Changing a nanobody against a MerR-type protein, one residue at a time

The target was an HTH merR-type domain-containing protein from Cyanophyceae, possibly a single domain of it: MAPQVIQANGHTLQELAWRLSTVRRKRVPIRTLRWWIEQLHMEPNEYGLYDDSDLALLISLVLFLKRCRSVAKFKTLLLQELETHAP

The starting binder was this nanobody, numbered sequentially along its chain: EVQLQASGGGFVQPGGSLRLSCAASGYDLSDLSVGWFRQAPGKEREFVSAISGSGSSTTYYADSVKGRFTISRDNSKNTVYLQMNSLRAEDTATYYCAPALYLRGYFFSLGFEYWGQGTQVTVSS

Backbone model:
């Protein structure tokens, strides 16, 4: 059993939800966060943690949603950006 | 309101220096990768520099600025800095800070219109 105070690299869902709630200025329920993660095809590491790149992406989504309430449109913009810079 | 506010721009002669600041309010930058991006009129926005939010605080630079610009973070002030030395005319642009995303070998960000106004840097004789 891992020690109670092991410092793992990354963020838990609860930590992500808390940080995203601050950015949103409104609570982000865990179920909403899980749905966003599914829509963006984000995967945690083997310890169930998400990295800083994952957090940055979710912050971008939260701010985008303040102006355009469509996760699908955000996904489209992300895919277009990645396609423009595909190797 | 949560913002990443870029400031510190201005007019400077070639060879001069400026320090830009990216201050966050309502959010802790210590765990977030933050990037500087710039856009000159009529050109695409381009990556300048980034600093990782991991415990290492690893820094990254576009080839065009390496050796002249230095990115740093002061977590006690919740601020990221870009020290720009040996400025050239081609550095003239509006500079923005935003969460840095890294995929497929390059840095980018999305939602730039929501990060507040950038700060103008003008390098001219």

All structures and effects on binding described here were computed, not measured.

The first design changed the binder's phenylalanine 112, in CDR3, to glutamate. By the model's reckoning, it was a far weaker binder than the starting design. Phe112 had made no steady contact with the target, yet with glutamate there the model could not place the nanobody reliably. The ring may have supported the loop's shape in a way a charged side chain could not. The starting sequence remained the working design.

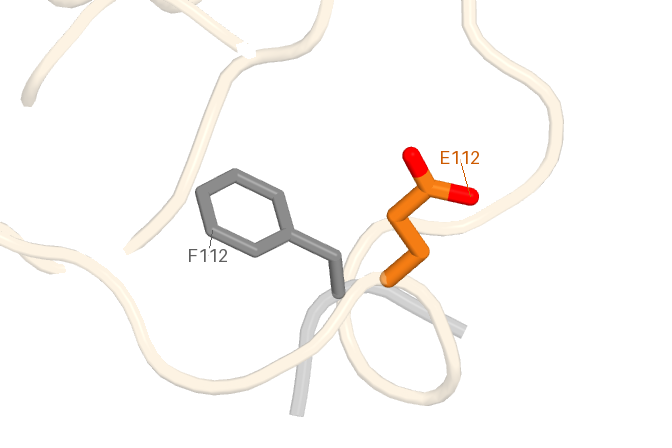
Phenylalanine 112 to glutamate, overlaid on the earlier pose, with the old side chain gray and the new one orange; target residues, blue in these close-ups, are too distant to appear. Each close-up shows one of several predicted models, with close polar atoms joined by dashes; the text follows the consensus of the predictions, so the two can differ.

The next design changed serine 109, also in CDR3, to arginine. With arginine in place, predicted binding fell sharply. The serine had no lasting contact to lose, and the variant gave no trustworthy complex to inspect. A long, charged side chain may have been hard to fit between Phe108 and Leu110, binder residues that both lay against the target. The change was dropped.

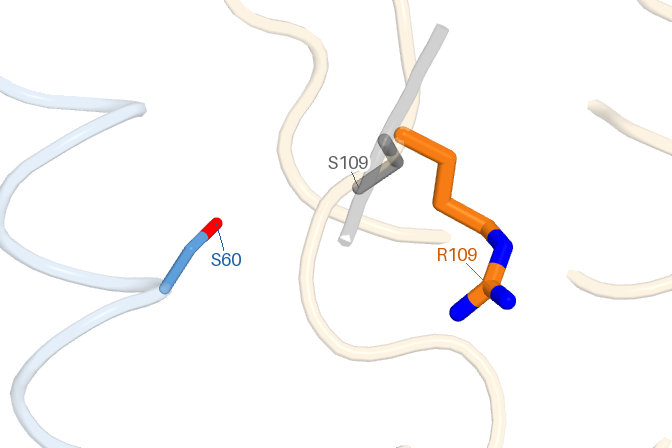
Serine 109 to arginine, overlaid on the earlier pose, beside the target's Ser60.

Changing phenylalanine 108 to isoleucine in CDR3 seemed to leave predicted affinity about where it was. The ring had rested on the target's Leu78, Glu81 and Leu82, while isoleucine reached only Leu82, and the pose shifted. The binder's Phe112 now met the target's Phe74 and Leu77, and its Leu110 traded Phe74 for Ser60. Meanwhile its Leu101 left Ala56, and its Tyr106 lost a hydrogen bond to the Glu81 backbone. Gains and losses apparently balanced, and phenylalanine stayed.

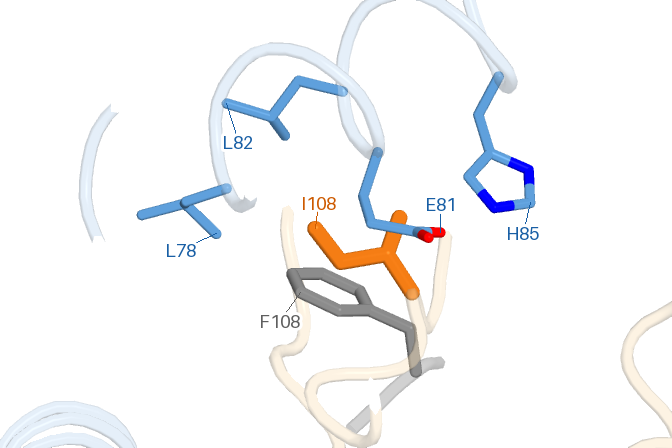
Phenylalanine 108 to isoleucine, with the target's Leu78, Glu81, Leu82 and His85.

Next, proline 99 in CDR3 became glycine. Compared with the working design, this binder showed a large loss of predicted affinity. Proline had sat against Ala56 on a target helix, and without it no convincing pose emerged. Proline restricts the backbone while glycine frees it, so the change may have loosened the loop as well as removing a nonpolar contact. Proline was kept.

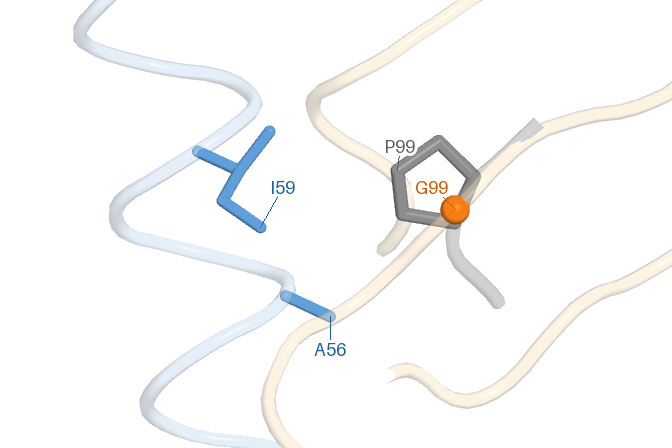
Proline 99 to glycine, overlaid on the earlier pose, with the target's Ala56 and Ile59.

The sequence with aspartate 28 changed to leucine, in CDR1, was predicted to bind about as tightly as the working design. Aspartate had only grazed the target's Arg19, and leucine found no steady partner. Elsewhere, the binder's Tyr114 gained a backbone hydrogen bond to the target's Arg67. Position 28 seemed too peripheral for either side chain to matter much, and the change was set aside.

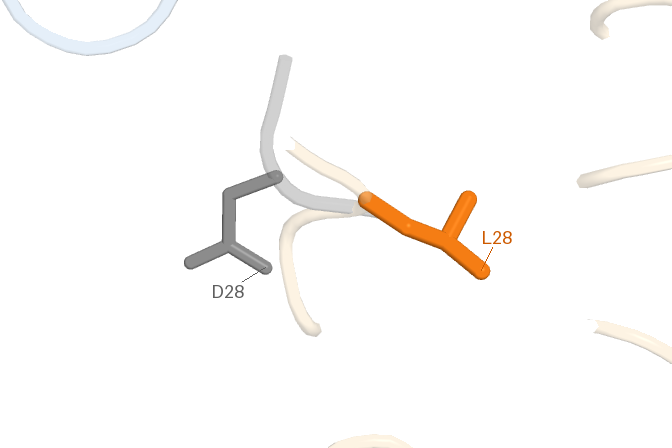
Aspartate 28 to leucine, with the old binder overlaid on the new pose and no target residue near enough to draw.

Back in CDR3, arginine 104 became serine. The model rated this variant about as good a binder as the working design. Arginine had lain against the target's Leu82 and hydrogen-bonded to its backbone, whereas the short serine merely brushed His85. The binder's Leu110 also lost touch with the target's Glu81. Arginine stayed, though its contacts evidently counted for less than their appearance suggested.

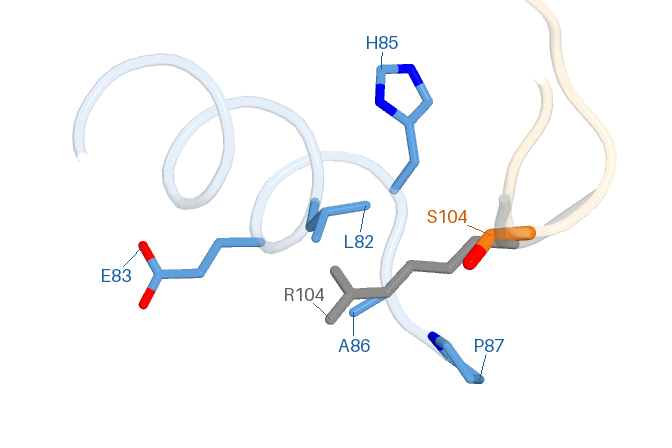
Arginine 104 to serine, with the target's Leu82, Glu83, His85, Ala86 and Pro87.

Another design changed arginine 104 to leucine, and computed binding stayed about level. Leucine kept the contact with the target's Leu82 but, lacking a polar group, could not keep the hydrogen bond. The binder's Val2 and Tyr114 picked up backbone hydrogen bonds to the target's Arg67. Pairing one leucine with another brought no clear advantage, and the working design was unchanged.

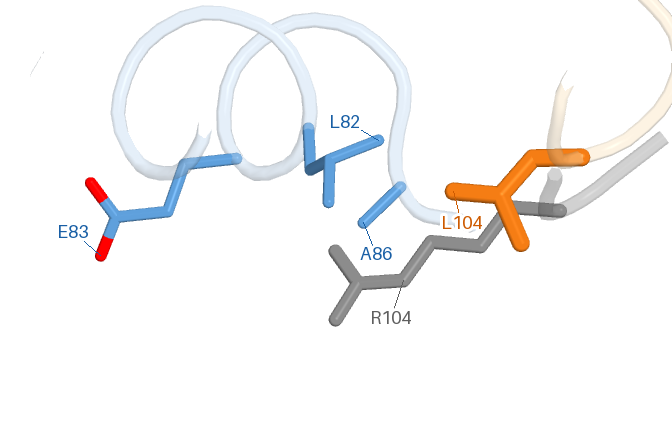
Arginine 104 to leucine, with the target's Leu82, Glu83 and Ala86.

Changing glycine 26 to leucine in CDR1 appeared to leave modelled affinity much as it was. Glycine had just skimmed the target's Thr22, and leucine made an equally faint contact with Arg25, in a target loop. A nonpolar side chain helps mainly when it becomes buried, and this one seemed to find nowhere to settle. It was not carried forward.

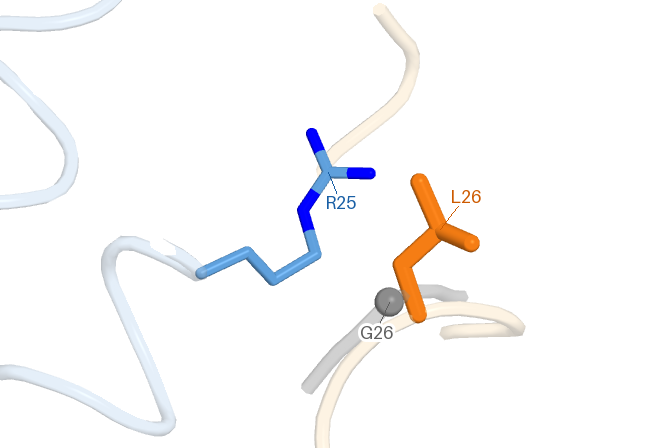
Glycine 26 to leucine, with the old binder overlaid on the new pose, beside the target's Arg25.

Arginine 104 was then changed to phenylalanine. Against the working design, this binder showed essentially no change in predicted affinity. The ring lay on the target's Leu82 without arginine's hydrogen bond. The binder's Tyr114 gained a backbone hydrogen bond to Arg67, while its Leu32 and Leu103 parted from the target's Ile59 and Leu82, respectively. With charged, small polar, aliphatic and aromatic residues all faring alike, position 104 looked permissive. Arginine remained.

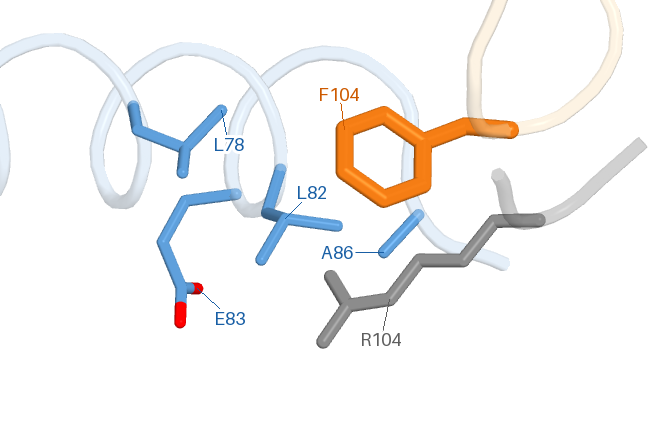
Arginine 104 to phenylalanine, with the target's Leu78, Leu82, Glu83 and Ala86.

The sequence with glycine 111 changed to leucine, in CDR3, was predicted to bind the target more tightly. Glycine, having no side chain, had made no steady contact. Leucine reached Ser60 and Phe64, which sit about a turn apart on one target helix. It probably covered a largely nonpolar patch that glycine had left open. This became the working design.

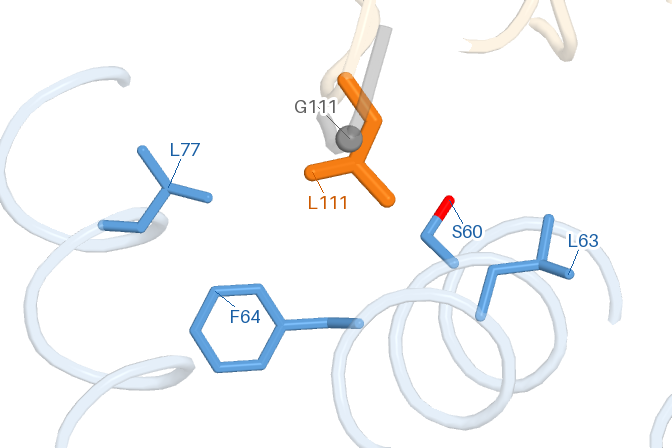
Glycine 111 to leucine, with the target's Ser60, Leu63, Phe64 and Leu77.

The new leucine 111 was next changed to phenylalanine. By the model's estimate, this was about as good a binder as the working design. The ring kept the contacts with the target's Ser60 and Phe64 and extended to Phe74 and Leu77. Touching more of the target did not bring a clear gain, perhaps because leucine already supplied most of the useful burial. Leucine stayed.

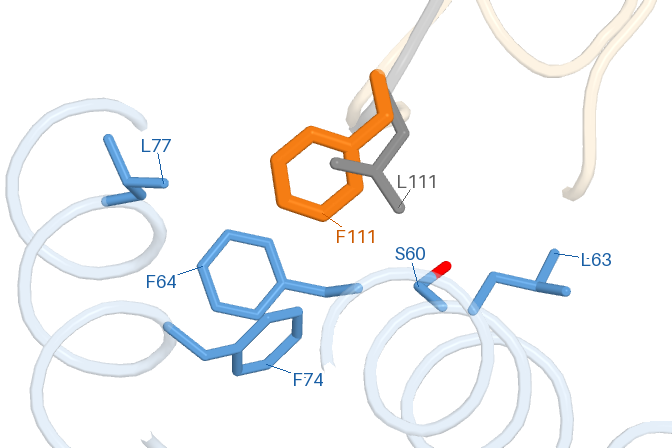
Leucine 111 to phenylalanine, with the target's Ser60, Leu63, Phe64, Phe74 and Leu77.

The following design changed phenylalanine 108 to leucine, and predicted binding rose. Leucine kept the target's Glu81 and Leu82 but gave up Leu78. Around it, the binder's Pro99, Tyr106 and Leu110 gained contact with the target's Ala56, Ala86 and Ser60, respectively, while its Tyr114 left Arg67. The smaller side chain may have let the loop seat better. Size alone was unlikely to be the explanation, since isoleucine had brought no gain, although it branches differently and was tried before Leu111 was present. Leu108 joined the working design.

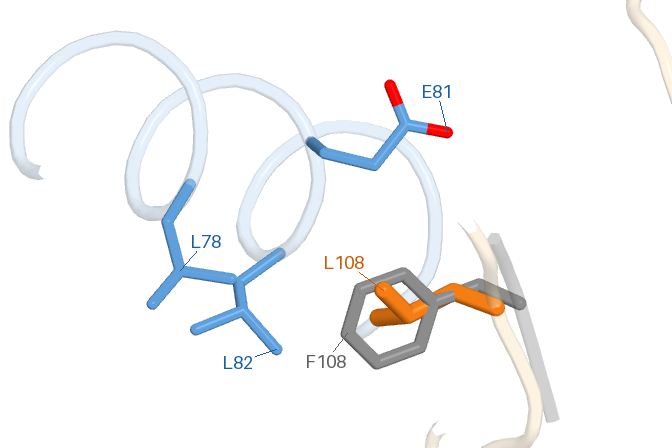
Phenylalanine 108 to leucine, with the target's Leu78, Glu81 and Leu82.

Changing tyrosine 106 to glycine in CDR3 appeared to leave predicted affinity far lower. Tyrosine had rested on His85 and Ala86, where the target's last helix runs out, and the glycine variant had no dependable pose. Losing the ring probably removed support at this end of the interface, and glycine may also have made the loop too flexible. Tyrosine was retained.

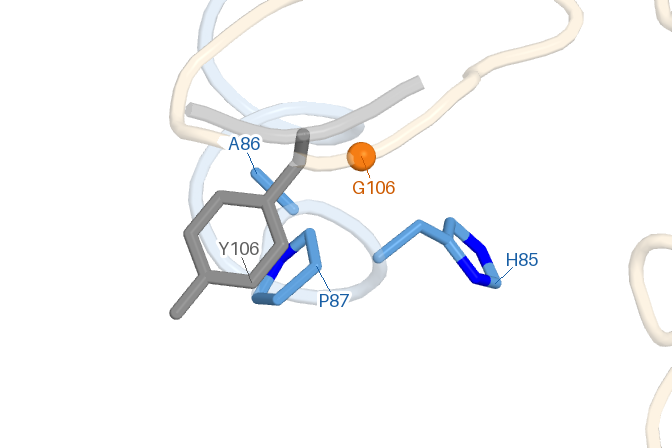
Tyrosine 106 to glycine, with the target's His85, Ala86 and Pro87.

In CDR2, serine 54 became valine. Relative to the working design, this binder showed a steep drop in computed affinity. Serine had held no steady contact with the target, and the model could not settle on a complex for the variant, so contacts did not explain the result. Valine's branched, nonpolar side chain might have crowded its surroundings or strained the loop. The change was discarded.

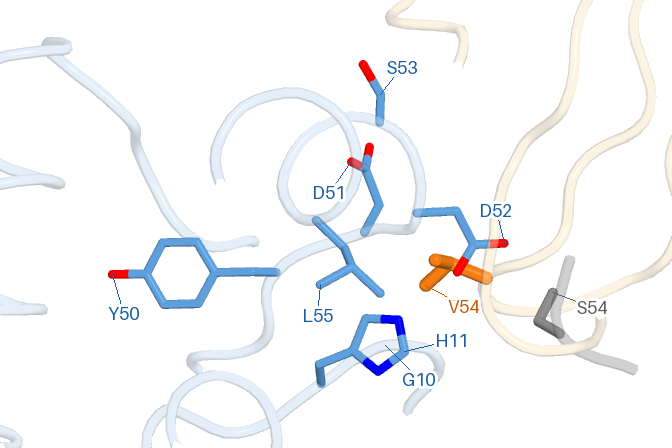
Serine 54 to valine, overlaid on the earlier pose, with nearby target residues including His11, Asp52, Ser53 and Leu55.

The sequence with leucine 101 changed to phenylalanine, in CDR3, bound more tightly in the model. Leucine had touched the target's Ala56 and Leu57. Phenylalanine kept both and added Ser53 and Leu78, spanning two helical stretches of the target. The binder's Leu103 also gained Leu78 and its Leu108 gained His85, though its Leu110 lost Ser60. The broader ring likely filled this mostly nonpolar space more completely, and it was carried into the working design.

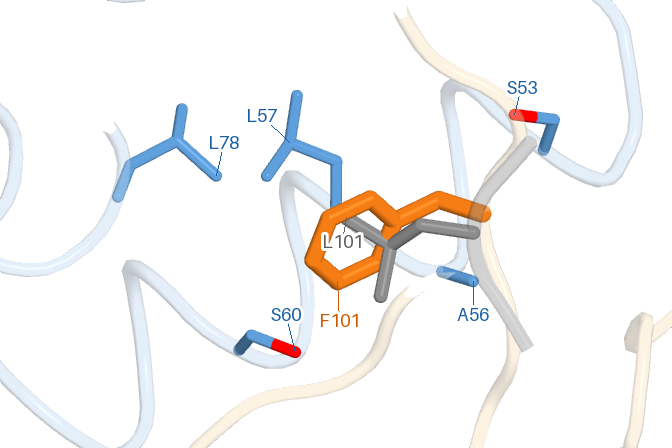
Leucine 101 to phenylalanine, with the target's Ser53, Ala56, Leu57, Ser60 and Leu78.

Tyrosine 106 was then changed to phenylalanine. By the model's reckoning, the variant bound about as well as the working design. Without the hydroxyl, the ring still lay on the target's Ala86 but no longer on His85. Set beside the glycine result, this suggested that the ring's bulk mattered more than the hydroxyl. Tyrosine stayed.

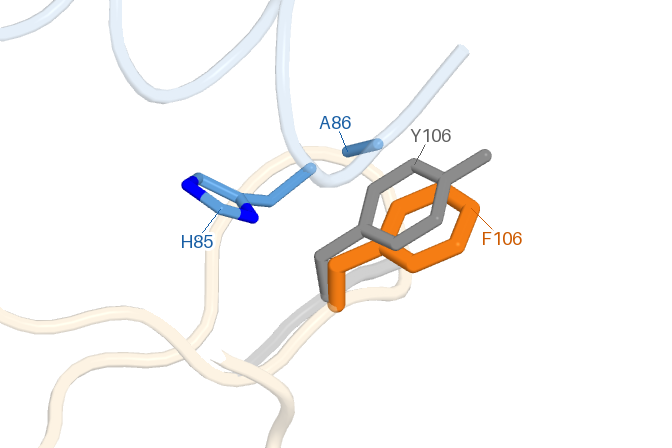
Tyrosine 106 to phenylalanine, with the target's His85 and Ala86.

The best design overall carried three changes, all in CDR3: glycine 111 to leucine, phenylalanine 108 to leucine and leucine 101 to phenylalanine. It was predicted to bind far better than the starting nanobody, with a confidently modelled interface.

Its sequence was: EVQLQASGGGFVQPGGSLRLSCAASGYDLSDLSVGWFRQAPGKEREFVSAISGSGSSTTYYADSVKGRFTISRDNSKNTVYLQMNSLRAEDTATYYCAPAFYLRGYFLSLLFEYWGQGTQVTVSS

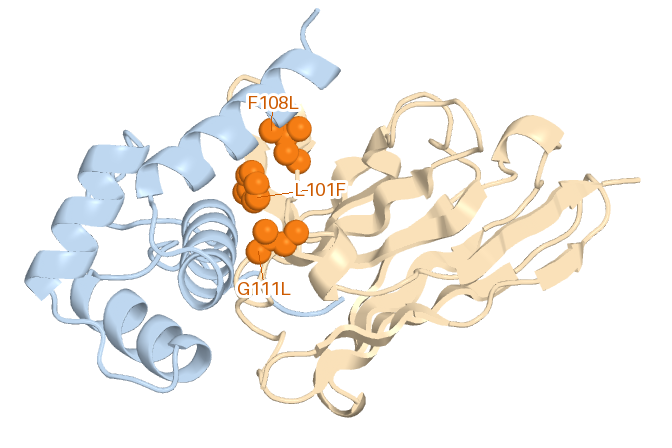
The final complex, with the target pale blue, the binder pale orange and the side chains that differ from the start shown as orange spheres.

For this target, the predictions favored a CDR3 that laid well-fitted nonpolar side chains across its helices. They favored phenylalanine at binder position 101, against the target's Ala56, Leu57 and Leu78, and leucine at 108, beside Leu82 and His85. Position 111 did well with leucine or phenylalanine near the target's Ser60 and Phe64, and 106 with an aromatic ring near Ala86. Proline was preferred to glycine at 99, over the target's Ala56.

Other contacts in the final model were never tested by a change. The binder's Leu103 and Leu110 covered the target's helical stretch from Phe74 to Leu82, and its Tyr114 and Trp115 met Leu63. Its Tyr27 and Leu32 lay against the target's Ile59, while its Asp31 and Arg45 formed salt bridges with the target's Arg19 and Glu81, respectively.

The predictions argued against glycine at binder positions 99 and 106, glutamate at 112, arginine at 109 and valine at 54. Those last three positions had shown no steady target contact when they were changed, so a lack of contact did not make a residue safe to replace. Extra nonpolar surface at 26, 28 or 104 brought no clear predicted benefit; it helped where it fitted against the target's helices.